Engineer: An arginine, with its long, positively charged side chain, sits beside a proline in a helix of our target, a STAS/SEC14 domain-containing protein from Salinimonas.

The target sequence is: MFEAHGSFKATIHKNVLLVDIIGPWNLETAIEYQHFIEEITAPLVGSPWAMITDLYDWELYTPDCYPIIHQLVNKCIENGLQREAVVSPEKSVKRRPFQVDRAQYPQFTRSFFTQYDQARQWLAGQNFIAPEN

The starting design, a 70-residue minibinder, is: MSEEEIKELIEKALEKVKEFFGDLGDLKFVEFDPKERRATFRDEESEEIIIVLFRVSKDGEVRYLILVPR

A model of the two together, with the target as the first chain:
Amino acid sequence: MFEAHGSFKATIHKNVLLVDIIGPWNLETAIEYQHFIEEITAPLVGSPWAMITDLYDWELYTPDCYPIIHQLVNKCIENGLQREAVVSPEKSVKRRPFQVDRAQYPQFTRSFFTQYDQARQWLAGQNFIAPEN
Amino acid sequence: MSEEEIKELIEKALEKVKEFFGDLGDLKFVEFDPKERRATFRDEESEEIIIVLFRVSKDGEVRYLILVPR
Repeated sequence: MFEAHGSFKATIHKNVLLVDIIGPWNLETAIEYQHFIEEITAPLVGSPWAMITDLYDWELYTPDCYPIIHQLVNKCIENGLQREAVVSPEKSVKRRPFQVDRAQYPQFTRSFFTQYDQARQWLAGQNFIAPEN
Repeated sequence: MSEEEIKELIEKALEKVKEFFGDLGDLKFVEFDPKERRATFRDEESEEIIIVLFRVSKDGEVRYLILVPR
């Protein structure tokens, strides 16, 4: 296990999950994230919901985190996640792990923004209301 | 660490960056620190630094960590 651990902040506002992922992640952090997200989104299961994921403080993860996070997102989609707004600098390489084709889930759309307010407005246009920051 | 070992680690680091990020069209090598076993690259499009760290676990296994600092 690498020494890097990182952290995250995740809250729910109505039917929108708000996530800040922080620092460099190792496998332990990815598993903690998986369990925490599954726990706090349990009340949302069965109805449409959305999320905003902020990458500005993220310093990536070890490659073994990818399958964990990929499978978590798939499970979230199967549990009602319809929209994910990803917030990062436009050209950041941190967008690359999020640029994954999920054609098998036509109900889900991921979009990229440089500002939280843009992500919030996009979700509002889809009837998902995130708090004003 | 020998010059050949350093070259091999830099090549492995580039391989991992490509595997993880896909096609980064303008990736430049910046430096390798043999004491820290750290390869540093710069993605010229984003102007971001990409760091690959090599670590050897207690059982001798070589592992990789990829960082994009804030």

How do we judge mutations to it?

Analyst: Each variant is made from the best design so far, the reference, and compared with it. All structures and outcomes here are computed predictions about the interface, not measurements.

Engineer: What does tyrosine in place of the binder's Glu48, on its third strand, do?

Analyst: It ranks worse. An acid becomes an aromatic ring, but neither design has a reliable placement on the target, so contacts cannot explain why.

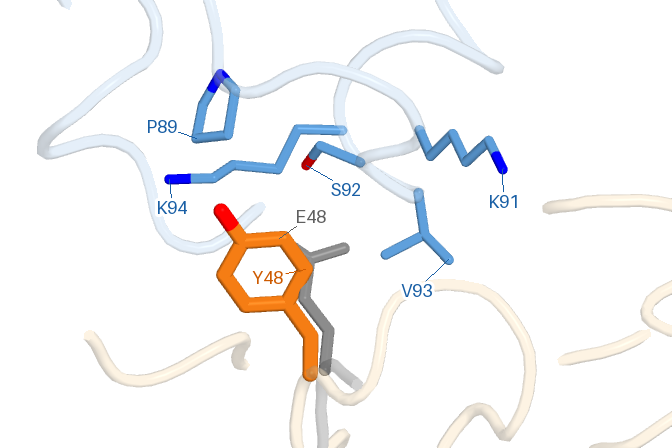
Tyrosine in place of Glu48 near target Ser92 and Val93, with the old side chain gray, the new one orange and target residues blue. Here and below, any dashes link polar atoms that lie close in one sampled model; the text follows the consensus of the predictions, so the two can differ.

Engineer: And leucine in place of Phe20, in the first helix?

Analyst: The ranking is essentially unchanged. With this smaller hydrophobic side chain, the binder's position remains uncertain, and the reference stays.

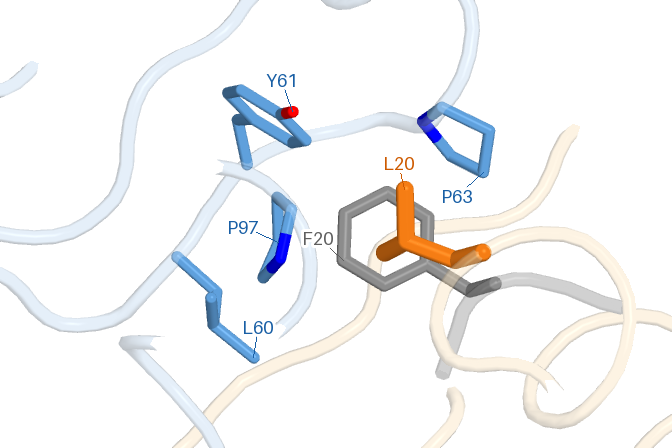
Leucine in place of Phe20, with target Tyr61 and Pro63.

Engineer: What about phenylalanine in place of Glu48?

Analyst: The calculation disfavors it. Like tyrosine, it trades a charge for a ring and yields no dependable arrangement to interpret.

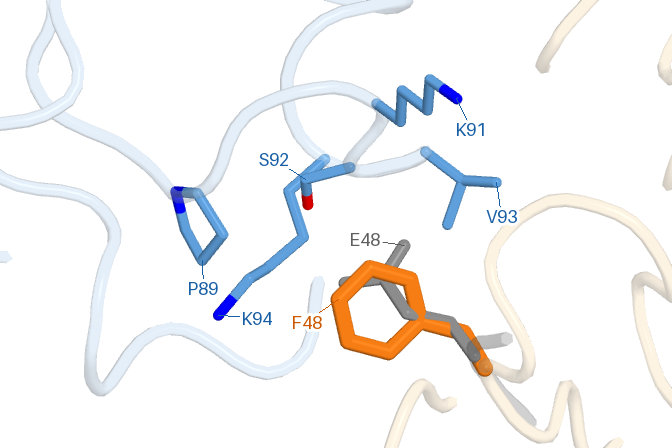
Phenylalanine in place of Glu48, with target Ser92 and Val93.

Engineer: Suppose we put arginine in place of Glu48 and valine in place of Leu65, on the fourth strand.

Analyst: That variant is less likely to bind, by the model. Its placement is unresolved, and the charge reversal cannot be separated from the shortened hydrophobic side chain.

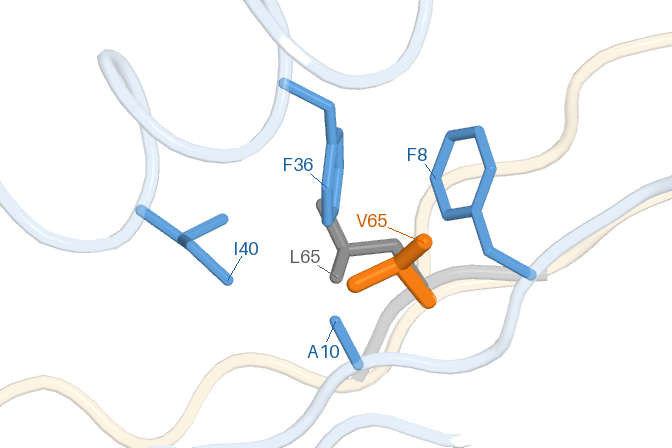
Valine in place of Leu65, the old binder overlaid on the new pose, with target Phe8 and Phe36.

Engineer: How about glutamine in place of Glu45, in a loop?

Analyst: It ranks about level. Removing the charge while keeping the size leaves the binder without a settled site, so Glu45 stays.

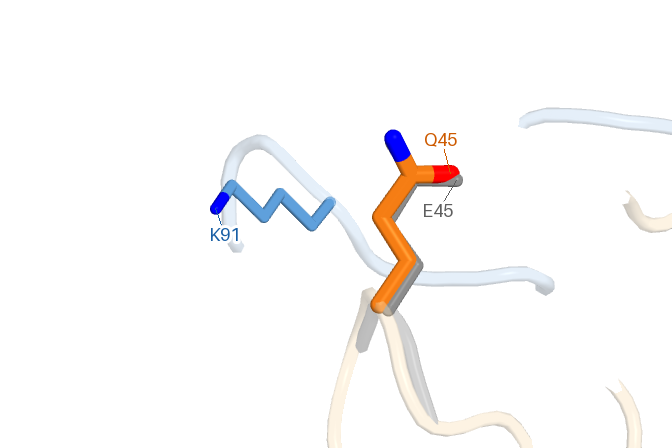
Glutamine in place of Glu45, with target Lys91.

Engineer: And phenylalanine in place of the loop's Ser46, with glutamate in place of Leu67 on the fourth strand?

Analyst: The pair is predicted to diminish binding. There are no trustworthy contacts to implicate either mutation, and the starting design remains the reference.

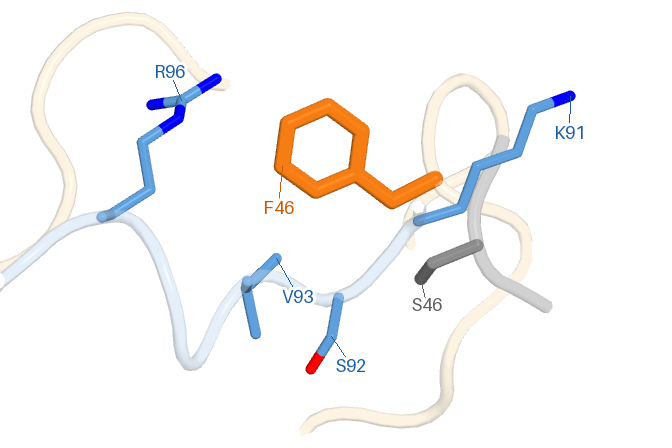
Phenylalanine in place of Ser46, with target Lys91, Val93 and Arg96.

Engineer: What happens with leucine in place of Phe21, in the first helix?

Analyst: The modelled interface improves greatly, making this the new reference. The binder now takes a definite position. Leu21 nestles against the target's Leu60, Val93, Arg96 and Pro97, and its backbone hydrogen-bonds to Arg96, the arginine you mention. Leucine may fit this largely hydrophobic patch better than a rigid ring, though there are no reliable earlier contacts to compare.

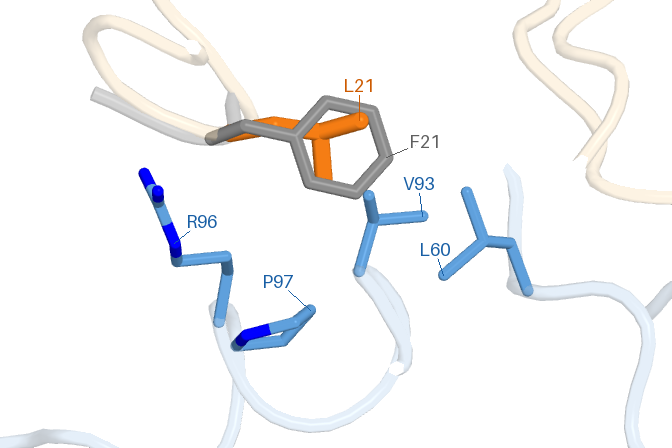
Leucine in place of Phe21, with target Leu60, Val93, Arg96 and Pro97.

Engineer: From there, what about aspartate in place of Glu48 and isoleucine in place of Val68, in a loop?

Analyst: It ranks far worse, and the placement becomes uncertain again. In the reference, Glu48 hydrogen-bonds to target Ser92 and the backbone of Val93. Val68 pairs backbone to backbone with target Glu59 and rests against Leu60, Val93 and Lys94. A shorter acid may not reach, or isoleucine may crowd its neighbors; either could be responsible.

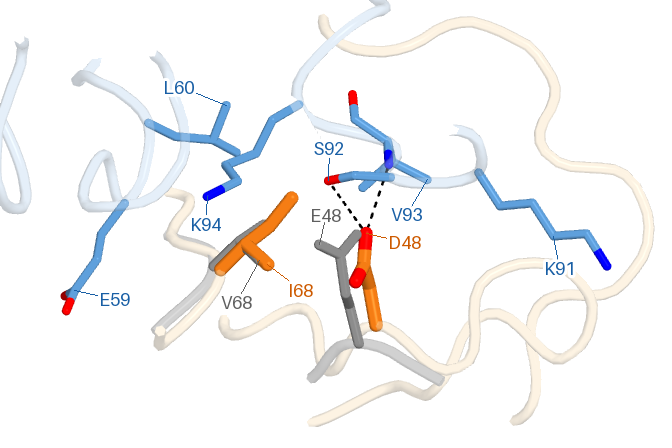
Isoleucine in place of Val68 and aspartate in place of Glu48, with target Glu59, Leu60, Ser92 and Val93.

Engineer: And alanine in place of Leu21?

Analyst: The calculation strongly disfavors it. The binder no longer has a clear position, probably because a methyl group cannot fill the space leucine occupies among target Leu60, Val93 and Pro97. Of the side chains tried here, the intermediate size fares best.

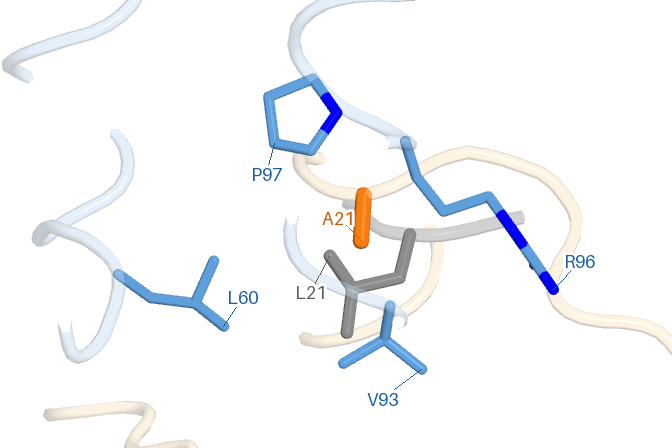
Alanine in place of Leu21, with target Leu60, Val93 and Pro97.

Engineer: What does tryptophan in place of Asp23 do, in the same helix?

Analyst: The modelled interface deteriorates. Both residues hydrogen-bond through their backbone to target Arg96, so the contacts do not explain it. Losing a negative charge near that arginine is one possible cause.

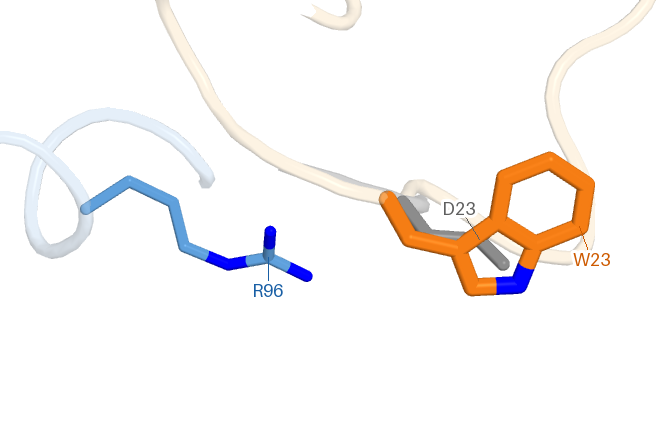
Tryptophan in place of Asp23, with target Arg96.

Engineer: How about alanine in place of Phe54, on the third strand?

Analyst: Predicted binding is much the same, and Phe54 stays. Neither side chain has lasting contact with the target. Elsewhere, binder Leu67 gains contact with target Pro24, while Tyr64 leaves target Pro63 and Arg70 loses its backbone hydrogen bond to target Glu59. These changes may offset each other.

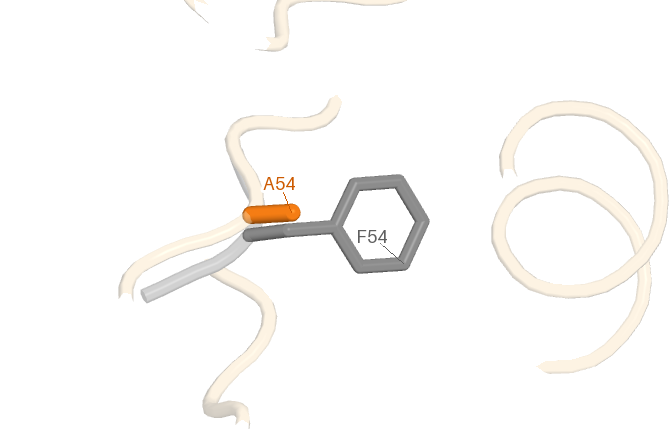
Alanine in place of Phe54, with no target residue close enough to draw.

Engineer: Consider tryptophan in place of Phe20 together with isoleucine in place of Leu67.

Analyst: This variant is more likely to bind, by the model, and both mutations enter the reference. Trp20 keeps phenylalanine's contacts with target Tyr61 and Pro63, reaches Tyr66 and Pro97, and hydrogen-bonds to the backbone of Tyr61. Its larger ring system has an NH donor that phenylalanine lacks. Position 67 exchanges target Phe2 for Pro24 and Glu59. Neither mutation can take the credit alone.

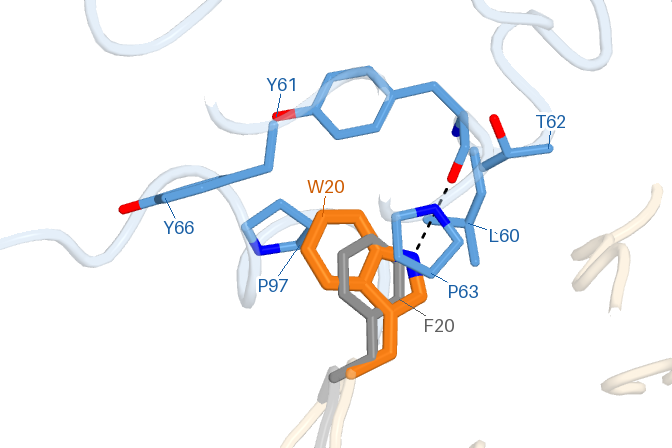
Tryptophan in place of Phe20, with target Tyr61, Pro63, Tyr66 and Pro97.

Engineer: And methionine in place of Tyr64, on the fourth strand?

Analyst: It ranks better and becomes the reference. Tyrosine only grazes target Thr62 and Pro63, whereas the flexible methionine settles against Thr62. Binder Leu24 now meets target Pro97, and target Arg96 gains a hydrogen bond to the backbone of Gly25 and a salt bridge to Asp43. Trp20 loses its hydrogen bond and its contacts with Tyr66 and Pro97, so the benefit may reflect an adjustment across the interface.

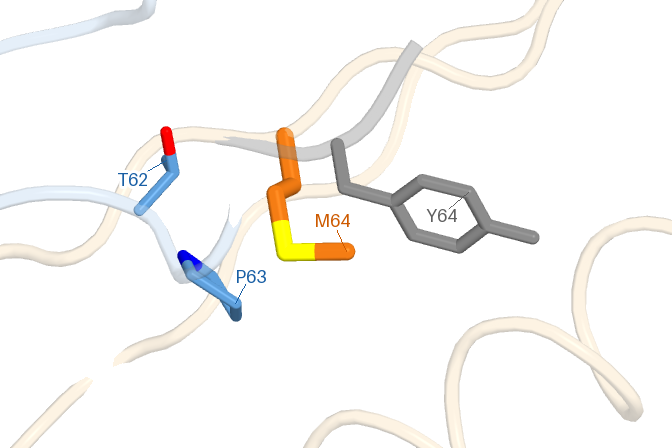
Methionine in place of Tyr64, the old binder overlaid on the new pose, with target Thr62 and Pro63.

Engineer: What about isoleucine in place of Val56, on the third strand, with arginine in place of Val68?

Analyst: They are predicted to diminish binding sharply. Position 56 has no persistent target contact either way. Arg68 forms a salt bridge with target Glu59, but gives up valine's backbone hydrogen bond to it and the packing against Leu60 and Val93. The binder shifts, separating Gly25 from target Arg96 and Ile67 from target Pro24. The new charge pair apparently cannot compensate.

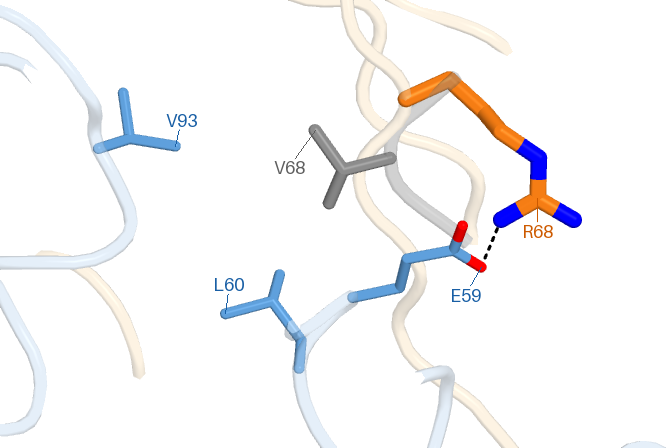
Arginine in place of Val68, with target Glu59, Leu60 and Val93.

Engineer: And glutamate in place of Asp43, on the second strand, with alanine in place of Glu48?

Analyst: That ranks far worse, with no reliable placement left. In the reference, Asp43 pairs with target Arg96, and Glu48 hydrogen-bonds to Ser92 and Val93. Alanine's side chain cannot make those bonds, and a longer acid at 43 may fit poorly, but their effects are not separated.

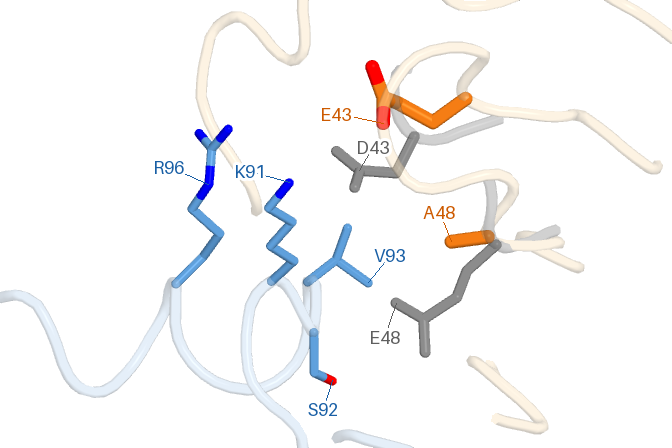
Alanine in place of Glu48 and glutamate in place of Asp43, with target Ser92, Val93 and Arg96.

Engineer: What does arginine in place of Val68 do by itself?

Analyst: The modelled interface deteriorates severely, even with Val56 unchanged. Arginine merely brushes target Glu59, Leu60, Val93 and Lys94. The backbone hydrogen bond to Glu59 disappears, as does Ile67's contact with target Pro24. A long, charged chain seems ill suited to valine's hydrophobic niche.

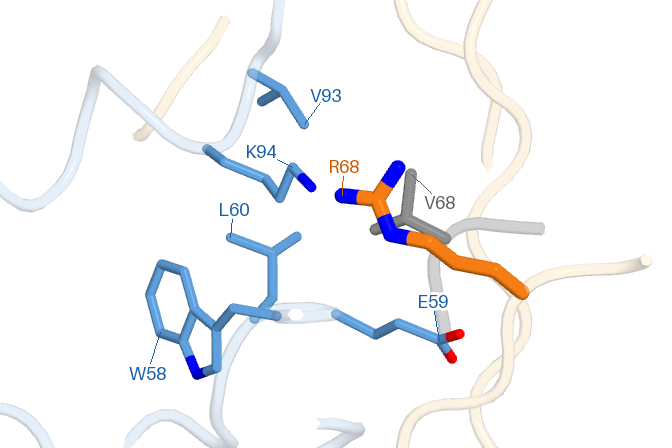
Arginine in place of Val68, with target Glu59, Leu60, Val93 and Lys94.

Engineer: And phenylalanine in place of Val68?

Analyst: It is much less likely to bind, by the model. The ring still lies against target Leu60 and Val93, but loses Glu59, and the binder moves. Trp20 regains some packing and Leu21's backbone bonds to target Arg96, yet Gly25 and Asp43 lose their bonds to that arginine, and Leu24 leaves target Pro97. Size apparently matters here as well as hydrophobicity.

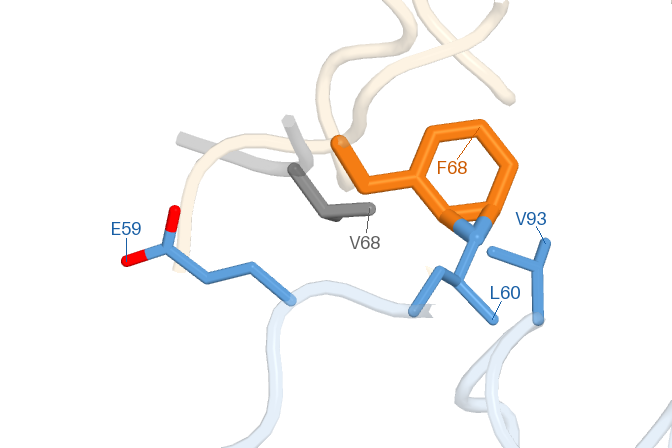
Phenylalanine in place of Val68, with target Glu59, Leu60 and Val93.

Engineer: How does asparagine in place of Asp43 fare?

Analyst: It is disfavored by the calculation. Similar in shape but neutral, asparagine keeps contact with target Val93 and loses the salt bridge to Arg96. The binder shifts: Trp20 and Leu21 gain packing, while Leu24 leaves target Arg96 and Pro97 and Gly25 loses its hydrogen bond. The charge probably helps hold this region in position.

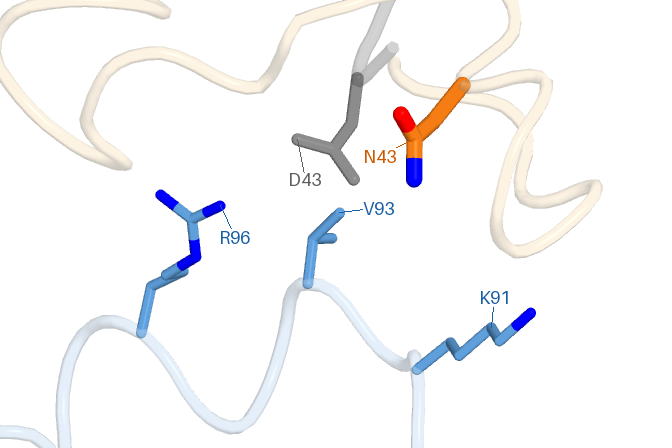
Asparagine in place of Asp43, with target Val93 and Arg96.

Engineer: Which design comes out best overall?

Analyst: The one carrying Trp20, Leu21, Met64 and Ile67. It ranks far better than the start and has a confidently predicted interface.

Its sequence is: MSEEEIKELIEKALEKVKEWLGDLGDLKFVEFDPKERRATFRDEESEEIIIVLFRVSKDGEVRMLIIVPR

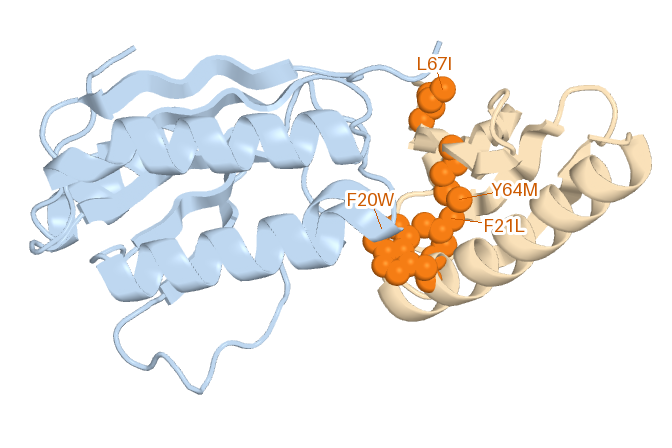
The whole final complex, with the target pale blue, the binder pale orange and side chains that differ from the start as orange spheres.

Engineer: So what does this target want from a binder?

Analyst: The predictions favor well-sized hydrophobic side chains over the target's Leu60, Val93 and Pro97, supplied by binder Leu24, Leu27, Ile50, Ile66 and Val68. Compact valine at 68 also allows a backbone hydrogen bond to target Glu59. Leucine at 21 is favored for establishing the placement, although it is not among the final design's steady contacts. Methionine at 64 suits target Thr62, while Trp20 against target Tyr61 and Pro63, and Ile67 against target Pro24, are supported only as a pair.

Around that patch, the predictions favor acids: binder Asp43 for a salt bridge to target Arg96, and Glu48 for hydrogen bonds to target Ser92 and the backbone of Val93. Binder Glu45 and the backbone of Gly25 also engage Arg96. The calculations argue against shrinking position 21 to alanine, putting tryptophan at 23, neutralizing Asp43, replacing Glu48, or giving position 68 a bulky ring or a long, charged side chain.